Client: What is the target?

Consultant: The YcxB-like C-terminal domain-containing protein from Agarivorans albus, possibly just one domain of it.

Client: The target sequence is: MGKPEATLELESYRFRVASGAGSSEIEWSLIKQVWKFDGLWLLFFSAGEFMTLPTENISGENLEFILTRLEEVGAKVV

The starting antibody Fv is: VH: EVKLLESGGGLVQPGGSLKLSCAASGFTFSEYFMNWVRQAPGKGLEWIGEIFYDPPVINYTPSLKDKFIISRDNAKNTLYLQMIKVRSEDTALYYCVRLENMEIQLDSWGQGTLVTVSA VL: QAVVTQESALTTSPGETVTLTCRSSTGAVTKGHYPNWVQEKPDHLFTGLIGGDNNRVPGVPARFSGSLIGDKAALTITGAQTEDEAIYFCALIYDGKAVFGGGTKLTVL

Modelled complex:
């Protein structure tokens, strides 16, 4: 593989994203909305502040887990 | 204070192409989803598509995705619509529309630019 | 693709309360559809009124309110005024897209 490895770990209250550049732990409650584009979700913390989530390698079960957590914390799902 | 000004409309022959522009001001352009919406004579509104961020994250009405290319230049505060191989049914007013994404509101509309497809 | 349907025309009088509705061919309109309401006045002047969680766009008069009634989105004008004579479009915003209704012509006599 010609690019750094990235990992996504899903937990009840947060998720972890790790790559060669570093890692972050993000509580579900910090995400105010998600926009679901084909193959890519945008997770917004505020206007103009977001992260991207490539979805092509994430199982449907894990995507449902993510959406369930976001809905539970009151995030808007578009 | 928010202003959206479309331009580039005019007369075009079937099979031709045309690029529309929308100049935006009064807000931080890069932070907003931008949309194109059209209204054919005597018809309602048809959503063409949306774009966020550059490089673009774009979604189109499925039946229109081969007819249009949406792009934006955040440094110039400008939204674009490239029309490809136009047909008579593409005659319409074309509107630039801002979506305030945190409230999910189509809150600001331009005055539209008229595209007329005529032989 | 969903078809979003609105009344083609409604008539009211100044001071009356009138409700416009918006339904989807695919099922109930829910809060996850983030109904938007947009006003068109002559000549093709569009103004956003309501969106998201049925919140008014800043500057929109308080007589305009949005709600969910049964399986439909609704726009209620409480105490209609003559300047409210316009065409009103709803739009449903979900799955990264927007779908507009056909519009309701409101006449205020």

Where is the site?

Consultant: Mostly on strands, where target Trp35, Phe37, Phe44 and Phe50 lie alongside polar residues such as Gln33 and Lys76. Numbering is sequential along each chain. Binder residues are marked heavy or light, and the rest are the target's. All structures and effects here come from computation, not experiment.

Client: The first round is heavy p.Met102Ser, in CDR-H3. The methionine touches Gln33, Ser46 and Ala47, and its backbone hydrogen-bonds to Gln33. Is this likely to harm binding?

Consultant: Yes, likely very harmful. No reliable complex emerges. Serine is probably too small to fill that space.

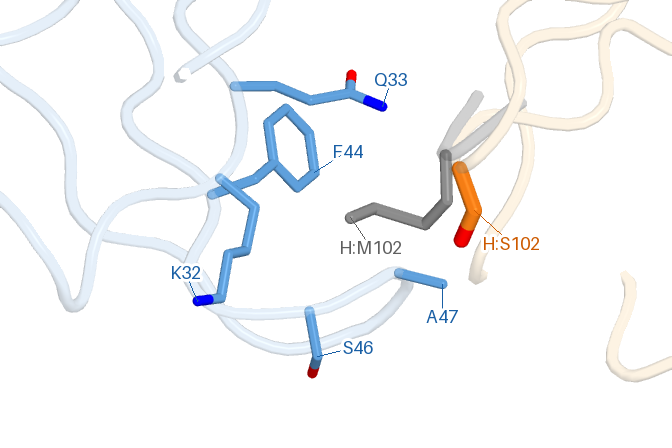
Heavy p.Met102Ser near Gln33, Ser46 and Ala47, with the old side chain gray, the new one orange and target residues blue. Each close-up shows one of several predicted models, with close polar atoms joined by dashes; the discussion ignores those that don't recur across predictions.

Client: Heavy Ile104, in the same loop, rests against Lys76. Which direction does predicted binding move with p.Ile104Tyr?

Consultant: It stays about flat, so isoleucine remains. Tyrosine meets Trp35 and Val78 instead, while heavy Glu50 loses Phe37. The gains and losses may cancel.

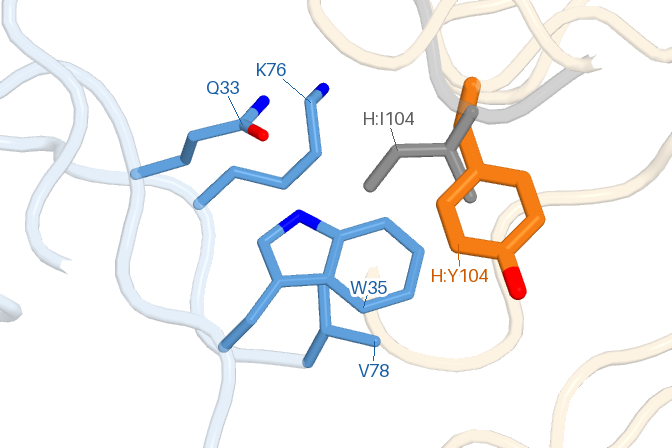
Heavy p.Ile104Tyr near Trp35, Lys76 and Val78.

Client: Could heavy p.Ile104Trp, replacing that same Lys76 contact, cost the binder some grip?

Consultant: Yes, the predicted grip loosens sharply. The model cannot place the binder with confidence, perhaps because the double ring is too bulky here.

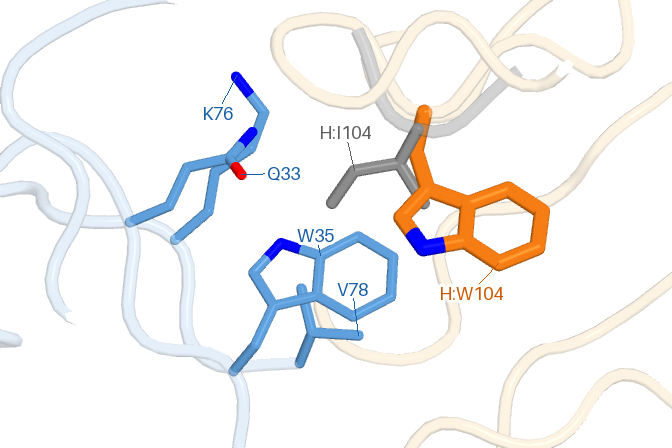
Heavy p.Ile104Trp near Trp35, Lys76 and Val78.

Client: Back to the methionine against Gln33, Ser46 and Ala47. Tell me if heavy p.Met102Phe compromises binding.

Consultant: It doesn't; predicted binding strengthens, and this becomes the working design. Phenylalanine keeps Ser46, Ala47 and the backbone bond to Gln33, and reaches Lys32. A rigid, flat ring plausibly covers this patch better than a flexible chain.

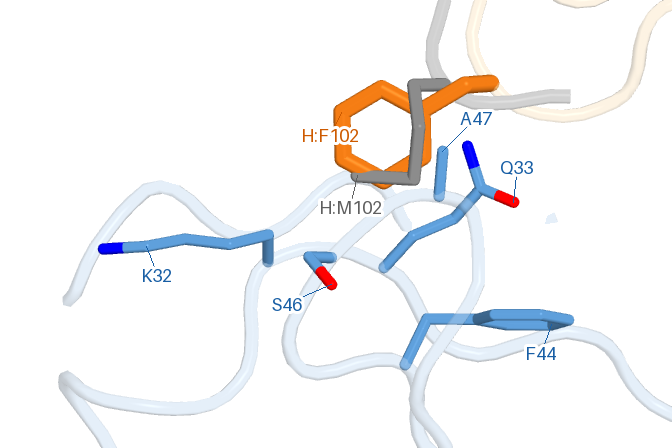
Heavy p.Met102Phe near Lys32, Gln33, Ser46 and Ala47.

Client: Heavy Phe33, in CDR-H1, sits against Trp35, Phe37 and Phe44. Is p.Phe33Tyr likely to be harmful?

Consultant: Yes, likely severely so, and we keep phenylalanine. No dependable binding arrangement appears. The added hydroxyl may be crowded among nonpolar rings without a hydrogen-bond partner.

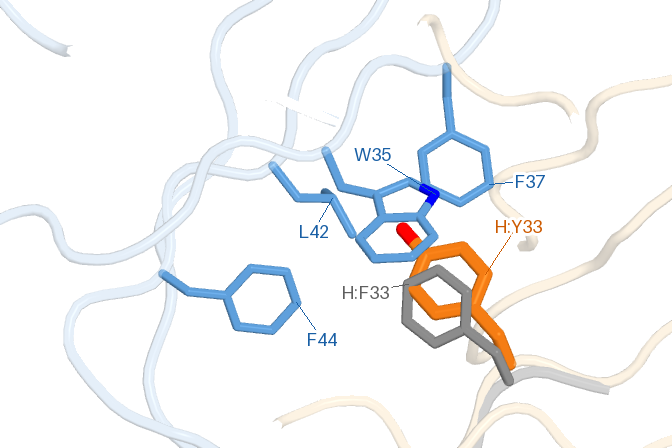
Heavy p.Phe33Tyr overlaid on the earlier design's pose, near Trp35, Phe37 and Phe44.

Client: Heavy Asn101, in CDR-H3, touches Trp35 and bonds to Gln33 through both backbone and side chain. Which way does p.Asn101Met move binding?

Consultant: Downward, in the prediction. Methionine keeps Trp35 and the backbone bond and reaches Phe44 and Ala47, but the side-chain bond goes, and heavy Phe102 loses Lys32. The longer chain may disturb its neighbor's seating.

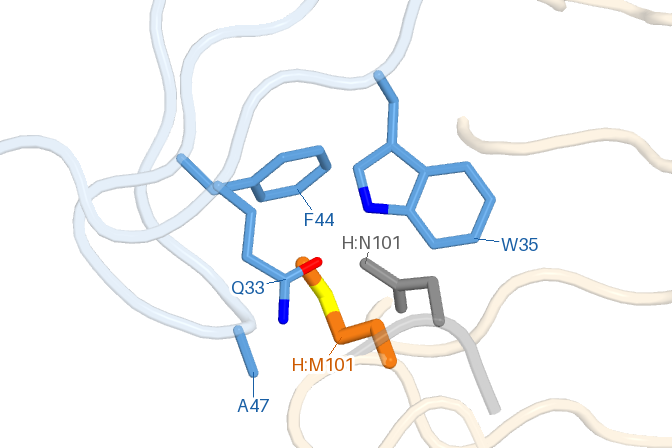
Heavy p.Asn101Met near Gln33, Trp35, Phe44 and Ala47.

Client: Heavy Phe102 covers Lys32, Ser46 and Ala47. Could p.Phe102Trp cost some grip?

Consultant: No, the modelled grip tightens, and the working design takes tryptophan. It keeps those contacts and the backbone bond while adding packing on Gln33 and Phe44. The broader ring probably fills the patch more fully, although heavy Phe52 loses Phe44.

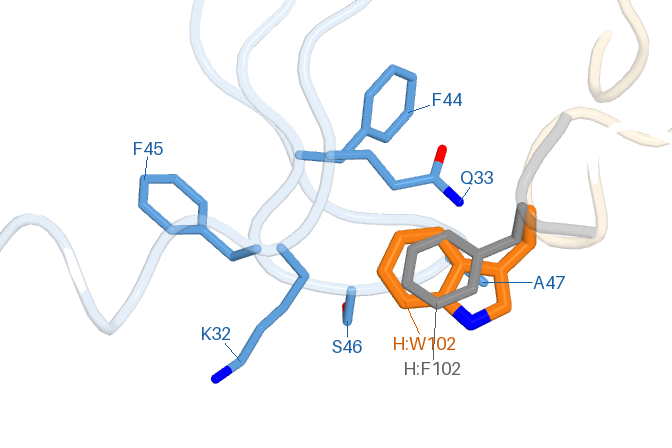
Heavy p.Phe102Trp near Lys32, Gln33, Phe44, Ser46 and Ala47.

Client: Light Tyr34, in CDR-L1, lies against Lys76 and Val78 and hydrogen-bonds to the Val77 backbone. Tell me if p.Tyr34Asp compromises binding.

Consultant: Yes, predicted binding suffers, so tyrosine stays. Aspartate forms a salt bridge with Lys76 but gives up both valines. Heavy Tyr53 gains Thr52, while heavy Trp102 loses Phe44, and heavy Asn59 and heavy Lys65 lose their bonds to Asp38. The new charge pair apparently cannot replace the ring's reach and hydrogen bond.

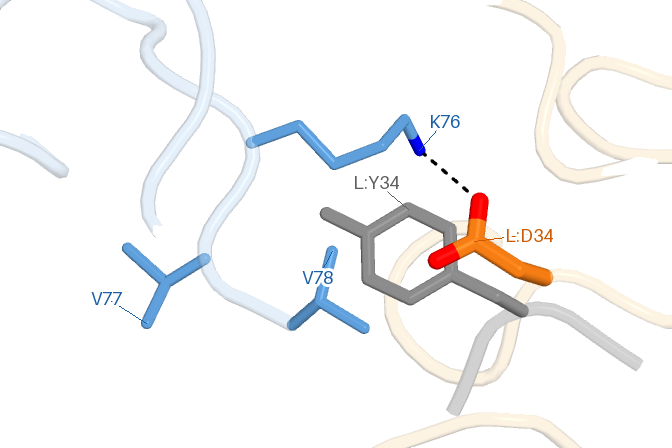
Light p.Tyr34Asp near Lys76, Val77 and Val78.

Client: Heavy Phe52, in CDR-H2, contacts Leu42 and Phe50. Is p.Phe52Asp likely to do harm?

Consultant: Yes, the expected harm is large. The model finds no convincing complex. Pressing a charge against these oily residues probably costs both packing and the carboxylate's water.

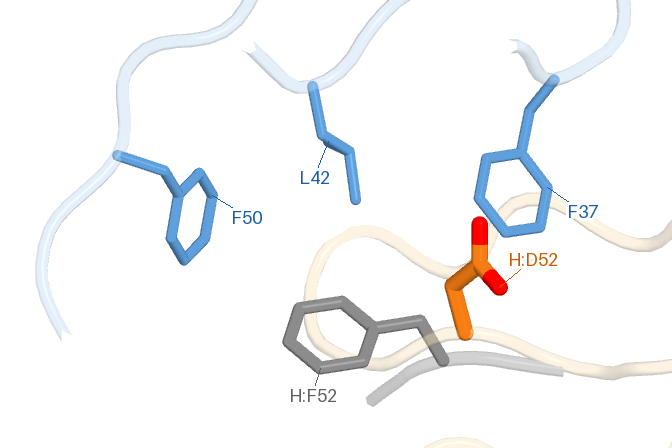
Heavy p.Phe52Asp overlaid on the earlier design's pose, near Phe37, Leu42 and Phe50.

Client: Heavy Leu99, in CDR-H3, leans on Trp35. Where does binding go with p.Leu99Gln?

Consultant: The prediction goes down, and leucine remains. Glutamine still touches Trp35, so the contacts alone don't explain it. A polar amide may simply suit that ring less well.

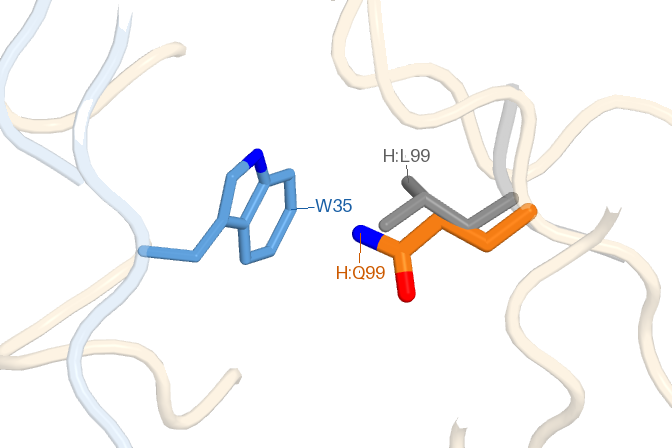
Heavy p.Leu99Gln beside Trp35.

Client: In the working design, heavy Ile104 now touches Trp35 and Val78. Could p.Ile104Phe cost some grip?

Consultant: Yes, the computed grip loosens. Phenylalanine adds Gln33 and Lys76, and light Tyr34 gains packing on Val77, but heavy Asn59 and heavy Lys65 let go of Asp38. The ring may shift the binder at the expense of distant bonds. Tyrosine was tolerated in an earlier design, so size alone is an incomplete explanation.

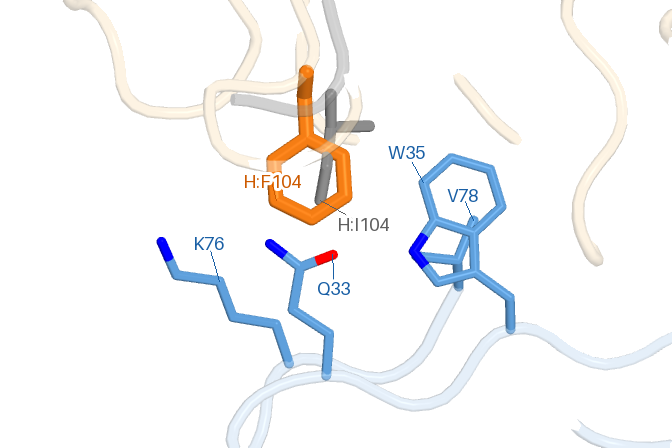
Heavy p.Ile104Phe near Gln33, Trp35, Lys76 and Val78.

Client: Heavy Asp54, in CDR-H2, only grazes Phe50. Tell me if p.Asp54Gly compromises binding.

Consultant: It doesn't; binding is predicted to strengthen, and glycine joins the working design. It makes no lasting contact itself, but heavy Phe52 gains Phe37 and recovers Phe44. Removing a charge or freeing the backbone may let the loop settle onto the aromatic patch.

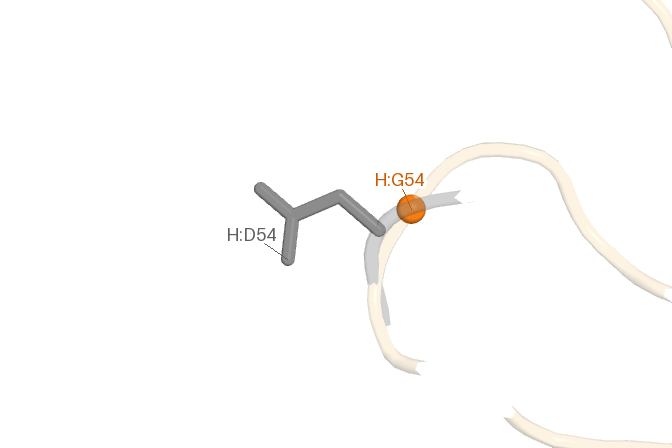
Heavy p.Asp54Gly, with no target residue close enough to be drawn.

Client: Heavy Trp102 spans Lys32, Gln33, Phe44, Ser46 and Ala47. Is p.Trp102Arg likely to be harmful?

Consultant: Yes, likely very harmful, and tryptophan stays. The binder has no trustworthy placement. Arginine is long, but it lacks the broad nonpolar face and would probably bring positive charge close to Lys32.

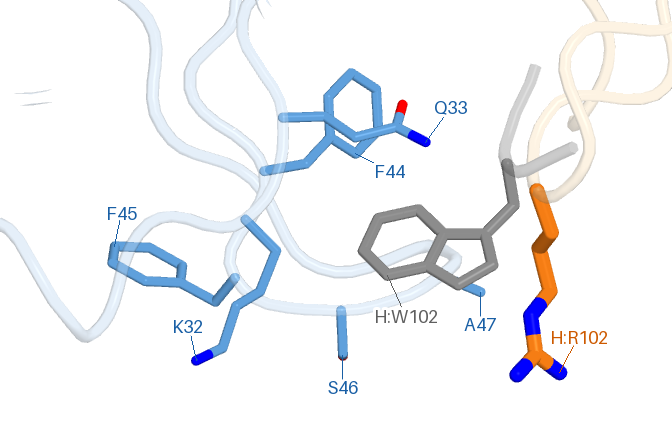
Heavy p.Trp102Arg overlaid on the earlier design's pose, near Lys32, Gln33, Phe44, Ser46 and Ala47.

Client: Light Tyr34 still holds Lys76, Val78 and the Val77 backbone. Which direction does p.Tyr34Val take binding?

Consultant: Downward, as modelled. Valine makes no persistent contact with the target. Like aspartate, it seems too short to do tyrosine's job.

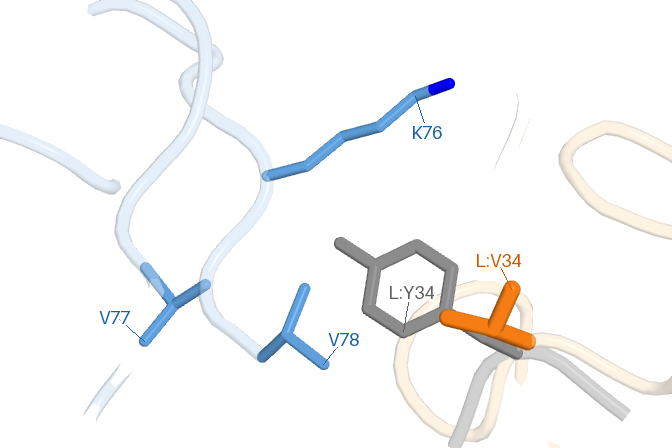
Light p.Tyr34Val near Lys76, Val77 and Val78.

Client: Heavy Asn101 now has its Trp35 contact and backbone bond to Gln33. Could p.Asn101Arg cost some grip?

Consultant: Yes, a looser grip is predicted, so asparagine stays. Arginine keeps both, touches Phe44 and bonds to the Ala47 backbone, and heavy Phe33 gains Leu42. However, heavy Phe52 and heavy Trp102 both lose Phe44. As with methionine, a long chain here seems to displace better contacts.

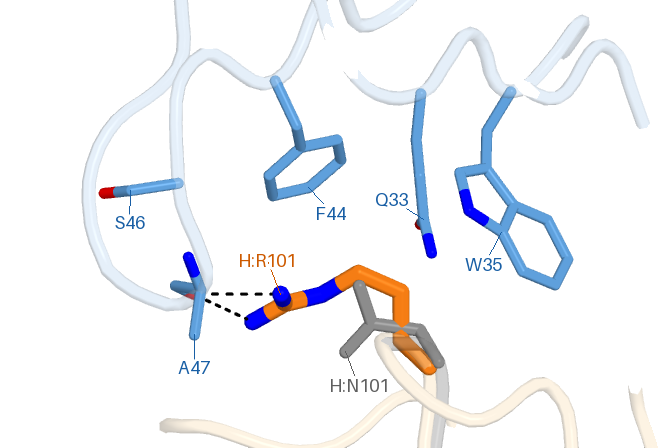
Heavy p.Asn101Arg near Gln33, Trp35, Phe44 and Ala47.

Client: Heavy Phe33 still meets Trp35, Phe37 and Phe44. Tell me if p.Phe33Ile compromises binding.

Consultant: No, predicted binding is about the same, and the working design keeps phenylalanine. Isoleucine holds Trp35 and Phe37 without Phe44, while heavy Pro55 gains Leu40. Given the tyrosine result, being nonpolar seems to matter more here than being aromatic.

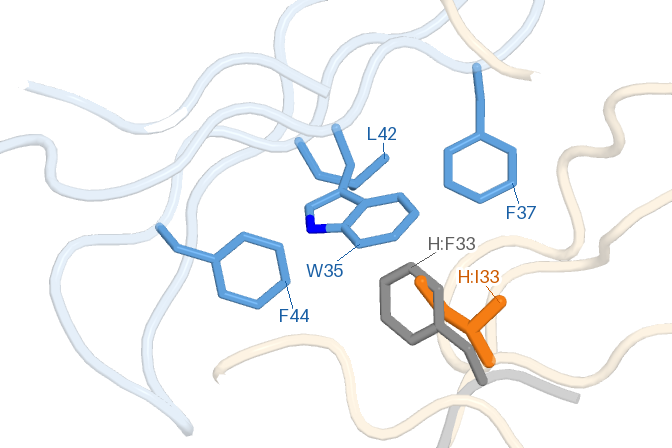
Heavy p.Phe33Ile near Trp35, Phe37 and Phe44.

Client: Which design is best overall?

Consultant: The one carrying heavy p.Asp54Gly/p.Met102Trp. It is predicted to bind far better than the start, with a confidently modelled interface.

Its sequence is: VH: EVKLLESGGGLVQPGGSLKLSCAASGFTFSEYFMNWVRQAPGKGLEWIGEIFYGPPVINYTPSLKDKFIISRDNAKNTLYLQMIKVRSEDTALYYCVRLENWEIQLDSWGQGTLVTVSA VL: QAVVTQESALTTSPGETVTLTCRSSTGAVTKGHYPNWVQEKPDHLFTGLIGGDNNRVPGVPARFSGSLIGDKAALTITGAQTEDEAIYFCALIYDGKAVFGGGTKLTVL

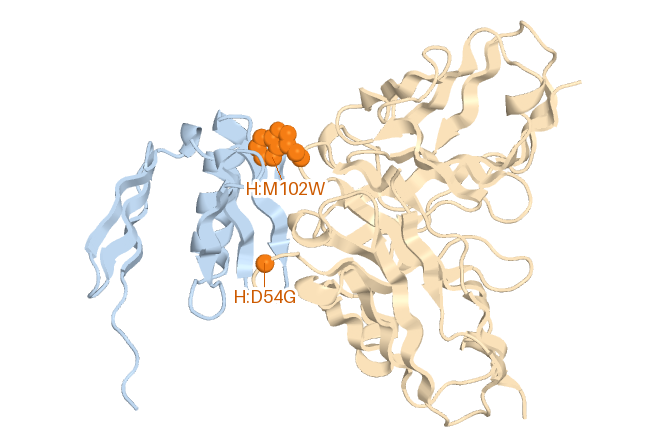
The whole final complex, with the target pale blue, the binder pale orange and side chains that differ from the start as orange spheres.

Client: What does this target want from a binder?

Consultant: The predictions favor nonpolar cover over its aromatic patch: phenylalanine or isoleucine at heavy 33, phenylalanine at heavy 52, and leucine at heavy 99 against Trp35. Heavy 102 prefers a broad ring, ideally tryptophan, reaching from Lys32 to Ala47. Compact asparagine suits heavy 101, glycine suits heavy 54, and nothing tried beats isoleucine at heavy 104.

At the edge, they favor tyrosine at light 34 for its packing and its bond to the Val77 backbone. The modelled salt bridges from heavy Lys65 to Asp38, light Asp53 to Lys76 and light Asp95 to Lys36 are present, but none is tested directly.

They argue against polar or charged replacements at heavy 33, 52, 99 and 102, long chains at heavy 101, tryptophan or phenylalanine at heavy 104, and short side chains at light 34. A new contact seems to help only when the rest of the interface stays well seated.